# Fitting a minibinder to a mycobacterial DUF732 protein

How do you cover a protein surface where oily and charged groups lie side by side? Hydrophobic side chains favor burial, while charged ones pay for any water they lose. This site, on a DUF732 domain-containing protein from Mycobacterium sp. 1465703.0, mixes aromatic rings with acids and arginines, mostly on helices.

Target sequence: MEYVYDVMVRRHYNFANPDEAVKYGYGICDNLRGNASYAQIMGDVKRDVMPNDEFAANYLVSYAVNLLCPAQIWQLRNSAAGYQPPAQ

Starting binder, 89 residues: MSKLEKLIAEIKEKLAEAEKKPSGPDKTIINELKPLLTRIQASFSGVEVTGIALAMLIILDAGEKNPGSAKISDLKEHLADLEEAEAKQ

Here is the predicted structure of the unmutated complex.
């Protein structure tokens, strides 16, 4: 509920329904467990959900991992070290 | 003043200090901010405040080696959201 409320109501991310939002969030978690980097996940989110918005993409990724898979926070943060957003 | 309010006030003070510098937060400011945000992320049960704290920590992690990746404006926008979330509790 809390995750769905934040991504669909408060932040208005472009998910068709709550189930899609939850599935996408757990997909981020699965990718982290499979050793996807923060940069890879950010690239996916920007393509799938919010084009060219680093701030919004980071918010979604952080919210998903913090609420749905807090055990993977260390992996997210470790791979974010030294991250440089694509040139604008 | 609650524990959360005190932490937010300290973060606000550090960001105001960082804003006076031309190149954004230096390594000293980053190292001072991370423990405050870690305390929020790890110690509180407010799902919104912990998510915001994590988003800010990631920005600081990226900025540790790439200072341009830690924009003060982004951190300040998150701080405003953190203040709003705290006020609702």
């Amino acid at each position: 509920m809390e995750y769905v409320y934040d991504v669909m109501v408060r932040r208005h991310y472009n998910f068709a329904n709550p189930d899609e939002a939850v599935k996408y969030g757990y997909g981020i978690c699965d990718n982290l467990r499979g050793n996807a980097s923060y940069a890879q996940i950010m690239g996916d989110v920007k393509r799938d959900v919010m084009p060219n918005d680093e701030f919004a993409a980071n918010y979604l990724v952080s919210y998903a991992v913090n609420l749905l898979c807090p055990a993977q926070i260390w992996q997210l943060r470790n791979s974010a070290a030294g991250y440089q957003p694509p040139a604008q | 003043m609650s524990k959360l309010e005190k932490l937010i006030a300290e973060i606000k003070e550090k960001l105001a200090e960082a804003e006076k510098k031309p190149s954004g937060p230096d390594k000293t400011i980053i190292n001072e901010l991370k423990p405050l945000l870690t305390r929020i992320q790890a110690s509180f049960s407010g799902v919104e405040v912990t998510g915001i704290a994590l988003a800010m920590l990631i920005i600081l992690d990226a900025g540790e080696k790439n200072p341009g990746s830690a924009k003060i404006s982004d951190l300040k926008e998150h701080l405003a959201d953190l203040e709003e979330a705290e006020a609702k509790q």

The binder meets the site mainly through its third and fourth helices and the loop between them. Each candidate is compared with the baseline, the best design so far. Every structure and binding outcome here is computed by a prediction model, not measured.

## Helix 3 and the loop that follows

What happens with L54F/D61N, both in helix 3?

Prediction: Binding is greatly impaired, and the model cannot place the binder with confidence. In the baseline, Leu54 nestles against the target's Ser62, Asn66, Ile73 and Arg77, and Asp61 forms a salt bridge with that arginine. A rigid ring may not fit, and an amide gives up the charge, but either substitution could be responsible.

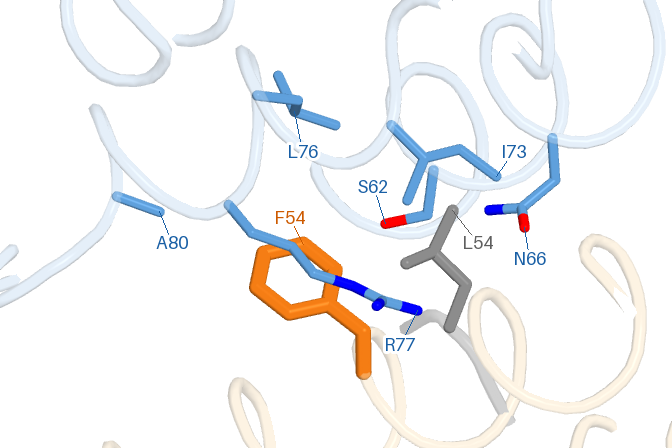
L54F beside target Ser62, Asn66, Ile73 and Arg77, with the old side chain gray, the new one orange and target residues blue. Each close-up shows one of several predicted models, with close polar atoms joined by dashes; the discussion ignores those that don't recur across predictions.

How does S69D/D74S, in the loop and helix 4, fare?

Prediction: It comes out behind. Ser69 hydrogen-bonds to the backbone of target Tyr83, whereas Asp69 bonds to target Gln84. The shorter Ser74 nearly loses the contact Asp74 makes with target Phe55. The binder's grip on the backbone of target Gly82 also passes from its Asn66 to its Asp61, so the cost has several possible sources.

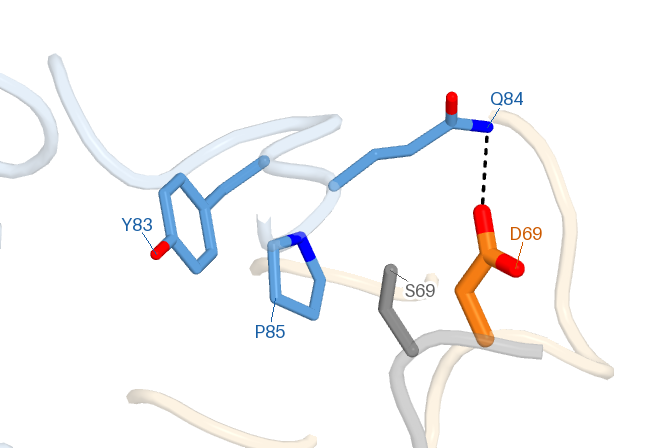
S69D near target Tyr83, Gln84 and Pro85.

What does I58V do in the middle of helix 3?

Prediction: Affinity is about unchanged. Valine is one carbon smaller but still rests on the target's Tyr38 and Leu76, so either branched hydrophobe seems to serve. The baseline keeps isoleucine.

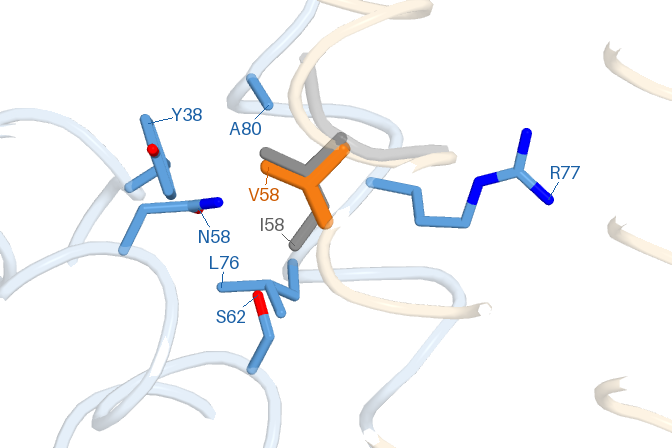
I58V with target Tyr38, Leu76 and their neighbors.

And G51S, earlier in the same helix?

Prediction: Affinity increases. Gly51 only grazes the target's Ser62, Tyr63 and Asn66. Serine sits against Tyr63 and Asn66 and hydrogen-bonds to the latter, probably filling a small gap with a suitably polar group. Although binder Ser69 loses its bond to target Tyr83, G51S joins the baseline.

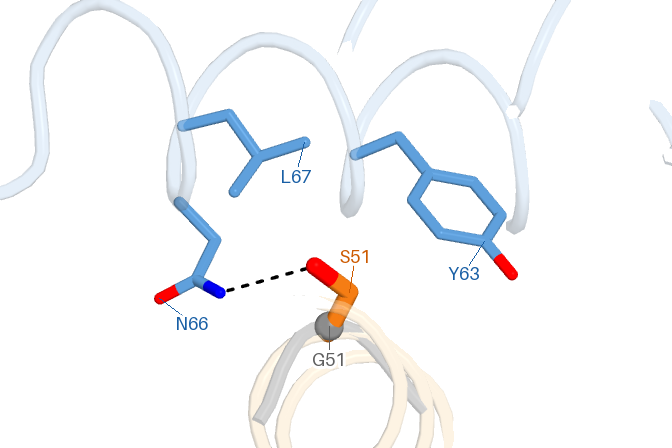
G51S facing target Tyr63, Asn66 and Leu67.

What about I52M, next door?

Prediction: This candidate is inferior. Ile52 leans on target Tyr59, while methionine only brushes Arg11, Tyr59 and Tyr63. A compact, branched side chain may hold the ring better than a long, flexible one.

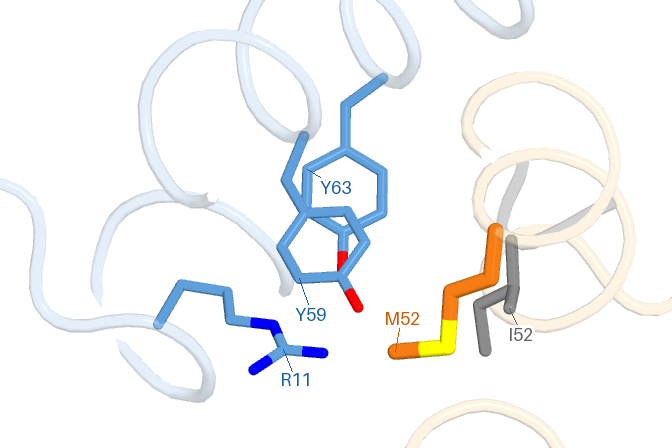
I52M among target Arg11, Tyr59 and Tyr63.

## Helix 4 and the target's arginines

How does the helix 4 pair H78F/K88E perform?

Prediction: It impairs binding. Phe78 keeps histidine's contacts with target Phe55 and Tyr59 but cannot hydrogen-bond to Tyr59, and binder Asp81 loses its bond to that tyrosine too. Glu88 replaces a like-charge encounter with target Arg10 with a salt bridge. The lost hydrogen bonds may outweigh that gain, though the pair cannot be separated.

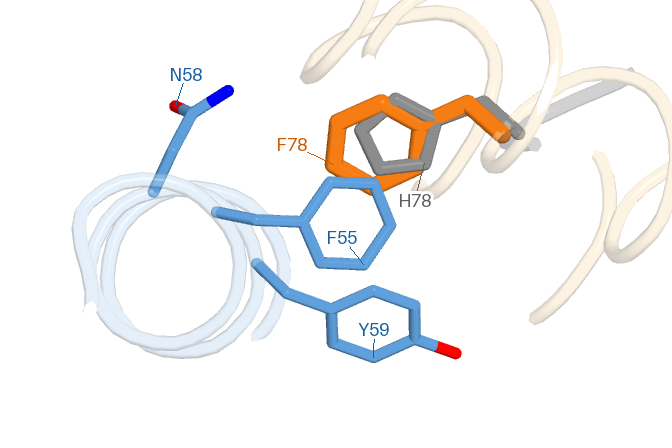
H78F beside target Phe55, Asn58 and Tyr59.

What follows from D61W/E77M, in helices 3 and 4?

Prediction: Affinity decreases. Trp61 lies against target Arg77 without aspartate's salt bridge, and the binder's Leu54 and Leu57 lose contact with that arginine. Met77 touches target Phe55, as glutamate does. Disruption around Arg77 is a plausible cause, although two acids disappear at once.

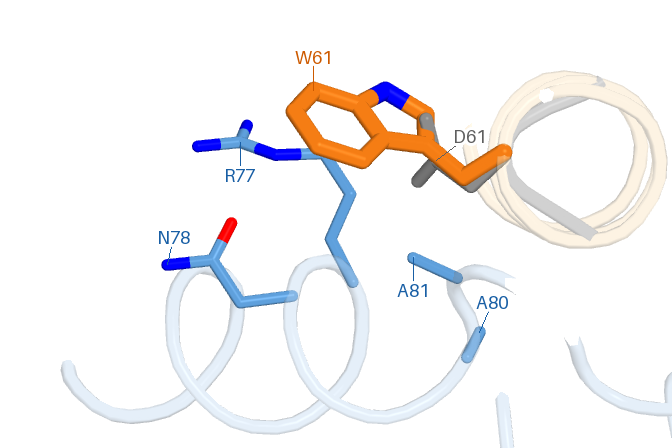
D61W near target Arg77, Asn78, Ala80 and Ala81.

Does D81N, in helix 4, make a difference?

Prediction: The candidate is roughly level with the baseline. Asp81 has a salt bridge to target Arg11 and a hydrogen bond to Tyr59, while asparagine merely skims Arg11 and Phe55. Those bonds may contribute little on balance, perhaps because water competes for them. Asp81 stays.

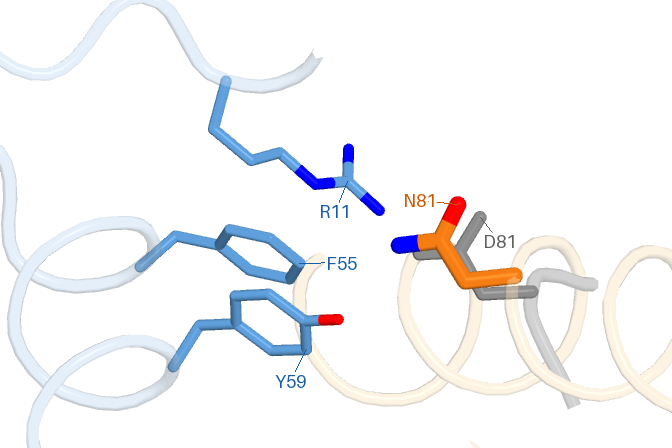
D81N with target Arg11, Phe55 and Tyr59.

What is the effect of K88P, at the end of helix 4?

Prediction: It falls behind. Lys88 sits near the similarly charged target Arg10, and proline makes no lasting target contact. Relieving repulsion should help, so the contacts do not explain the result. Proline may unsettle the end of the helix.

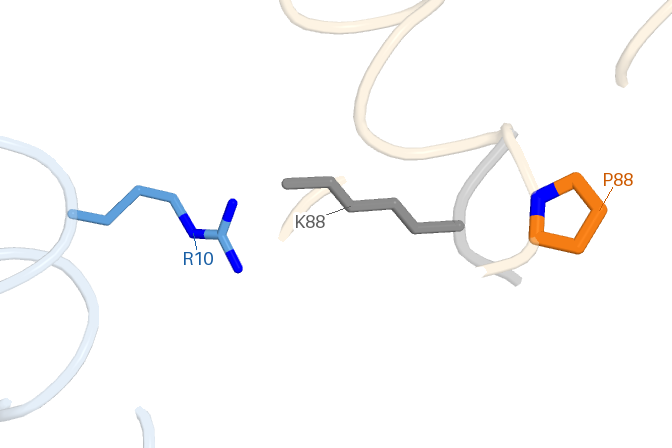
K88P near target Arg10.

## The two ends of helix 3

Where does V47K/I59F, both in helix 3, land?

Prediction: There is no clear change. Val47 contacts target Glu2 and Leu67, which Lys47 touches only lightly here. Phe59 settles against target Phe55 and Asn58, where isoleucine hardly reaches Asn58, and binder Glu48 gains a hydrogen bond to target Tyr63. The extra contacts bring no net advantage, and neither substitution is kept.

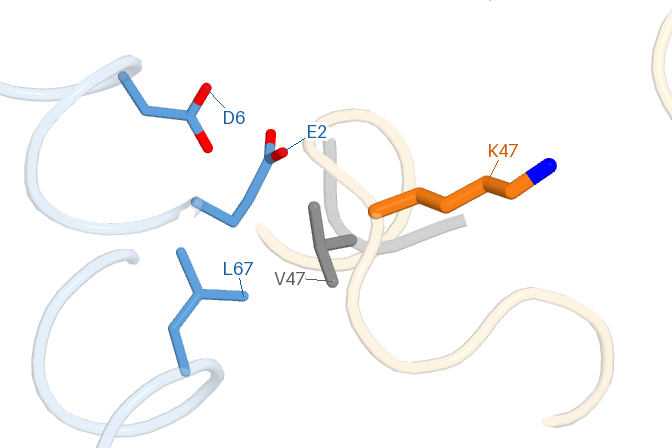
V47K beside target Glu2, Asp6 and Leu67.

What about S69R, in the loop beyond helix 3?

Prediction: Affinity decreases. In this baseline, Ser69 makes only glancing contact with target Tyr83 and Gln84, while arginine reaches Pro85. The new contact does not explain the loss, but given the aspartate candidate, this spot may prefer a small, neutral residue.

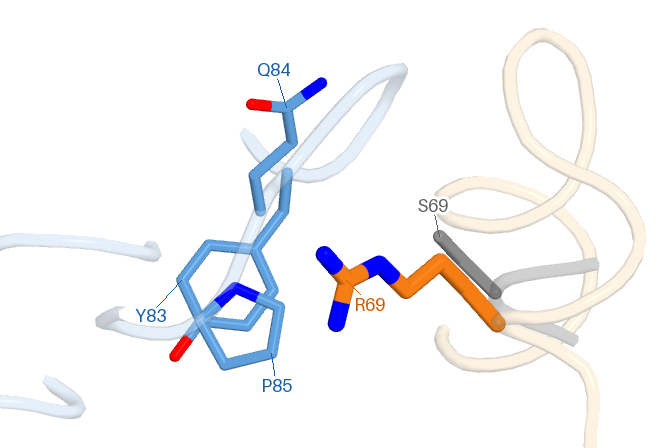
S69R near target Tyr83, Gln84 and Pro85.

How does V47K fare alone?

Prediction: It improves binding and enters the baseline. Like valine, lysine lies against target Glu2 and Leu67. Its carbon chain can preserve the packing while its positive tip probably suits the acidic surroundings, although no salt bridge appears. This suggests that I59F cancels the benefit in the earlier pair.

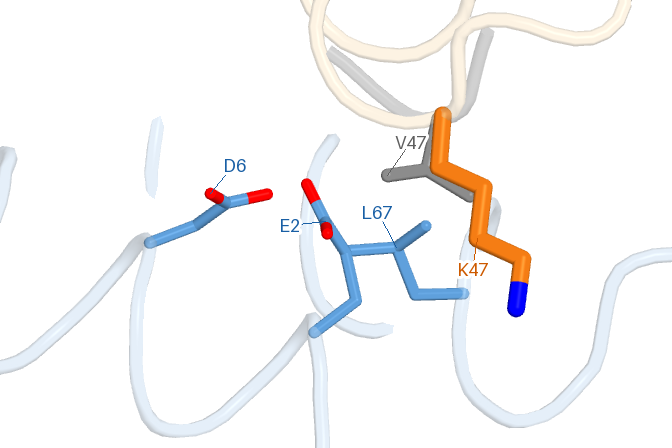
V47K on its own, with target Glu2, Asp6 and Leu67.

What happens with E48R/A85Q, in helices 3 and 4?

Prediction: The pair comes out ahead, and both substitutions are carried forward. Glu48 forms salt bridges with target Arg10 and Arg11 but sits near the acids Glu2 and Asp6. Arg48 bridges to those acids and lies along Tyr5, despite the like charge of Arg10. Position 85 hardly touches Arg10 as either residue. Elsewhere, binder Ile58 gains contact with target Arg77 and Ala80, and binder Glu77 pairs with target Arg11.

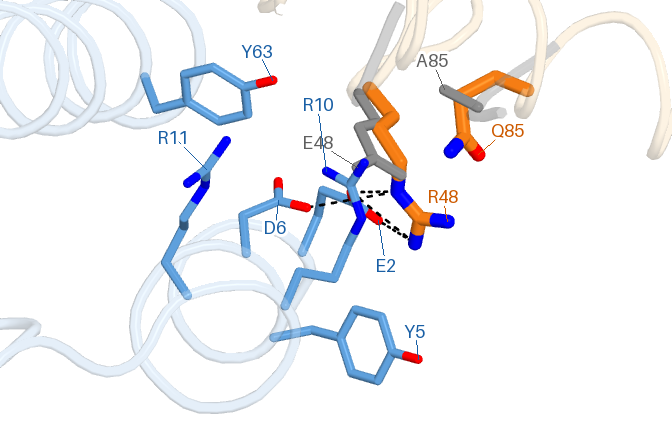
E48R/A85Q, with target Glu2, Tyr5, Asp6, Arg10 and Arg11.

What does R48E do, with Gln85 left in place?

Prediction: Affinity decreases. Glutamate recovers its bridges to target Arg10 and Arg11 and hydrogen-bonds to Tyr63, but gives up those to Glu2 and Asp6. The recent gains at binder Ile58 and Glu77 vanish too. This isolates a benefit from Arg48, which stays, and suggests that the choice of charged partner matters.

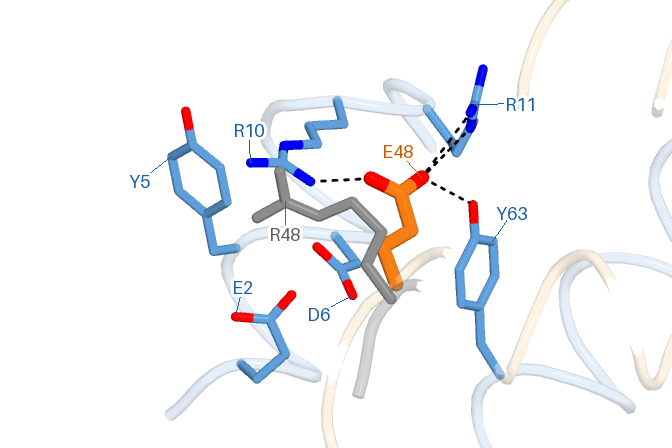
R48E among target Glu2, Asp6, Arg10, Arg11 and Tyr63.

## Around the target's aromatic rings

How does T38N/H78Y, in helices 2 and 4, compare?

Prediction: It is far inferior. Asn38 hydrogen-bonds to target Arg77, which threonine scarcely touches. His78 now rests only on target Phe55, while Tyr78 adds contact with Tyr59 and hydrogen bonds to Asn58 and the Phe55 backbone. However, binder Ile58 loses target Arg77 and Ala80, and binder Glu77 loses its bridge to target Arg11. The local gains may come at the expense of the wider fit.

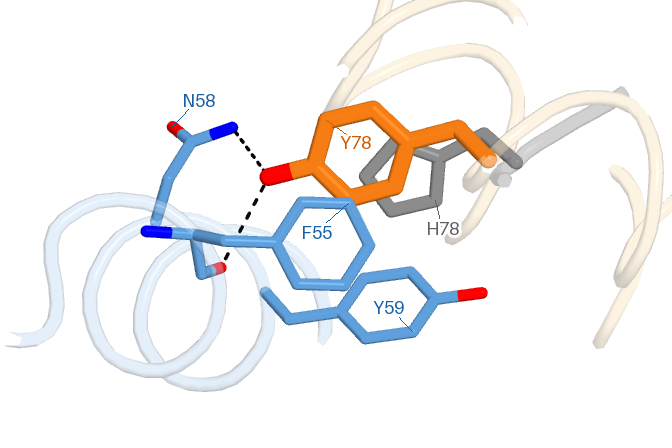
H78Y beside target Phe55, Asn58 and Tyr59.

What comes of S51F/E77F, in helices 3 and 4?

Prediction: Affinity drops sharply. Phe51 touches target Tyr59, Tyr63 and Asn66 but lacks serine's hydrogen bond to Asn66. Phe77 keeps contact with target Phe55 and forfeits the Arg11 salt bridge. Binder Arg48 also loses its packing on target Tyr5 and Arg10. Crowding and lost polar bonds are both plausible, and neither ring can be singled out.

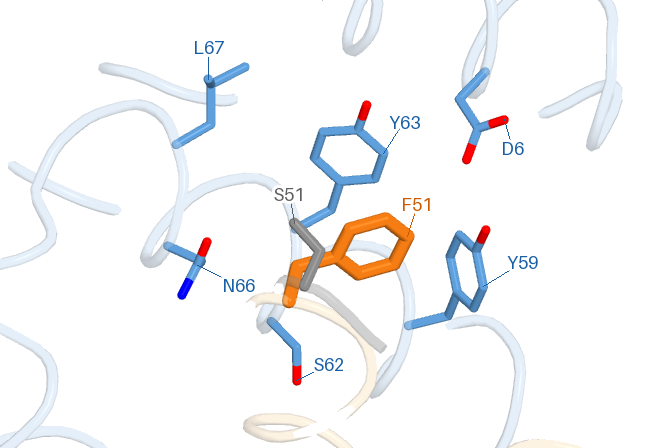
S51F surrounded by target Tyr59, Ser62, Tyr63, Asn66 and Leu67.

What does H78Y do by itself?

Prediction: Binding is severely impaired, so T38N is not needed for a large loss. Tyrosine again adds contact with target Tyr59 and bonds to Asn58 and the Phe55 backbone, while binder Ile58 and Glu77 lose the same contacts. Since the phenylalanine candidate also trails, a ring larger than histidine may shift how the binder sits.

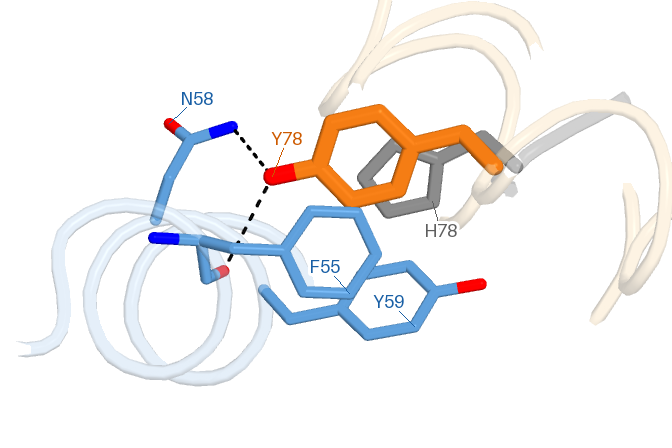
H78Y on its own, with target Phe55, Asn58 and Tyr59.

## The whole interface

The best design carries V47K/E48R/G51S/A85Q. It comes out far ahead of the start in the prediction, with a confidently modelled interface.

Final binder: MSKLEKLIAEIKEKLAEAEKKPSGPDKTIINELKPLLTRIQASFSGKRVTSIALAMLIILDAGEKNPGSAKISDLKEHLADLEEQEAKQ

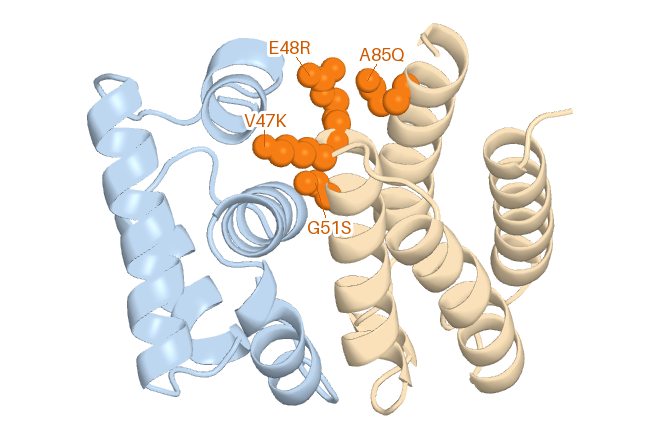
The final complex, with the target pale blue, the binder pale orange and side chains that differ from the start as orange spheres.

The predictions favor positive charge at the start of helix 3: Lys47 over target Glu2 and Leu67, and Arg48 paired with target Glu2 and Asp6. Position 51 does best with a small polar side chain that bonds to target Asn66. Gln85 has no demonstrated benefit of its own.

The middle of helix 3 supplies aliphatic packing through Leu54 and isoleucine or valine at 58, with Asp61 pairing with target Arg77, although Leu54 and Asp61 are only altered alongside other residues. The model also prefers isoleucine to methionine at 52 and serine in the loop at 69. In helix 4, Asp74, Glu77 and His78 cover target Phe55, with histidine the favored ring at 78.

The predictions argue against glutamate at 48, tyrosine at 78, arginine at 69 and proline at 88, and, less directly, against bulky aromatics at 51, 54, 61 and 77. On this target, they reward modest side chains and well-placed charges more than added contact alone.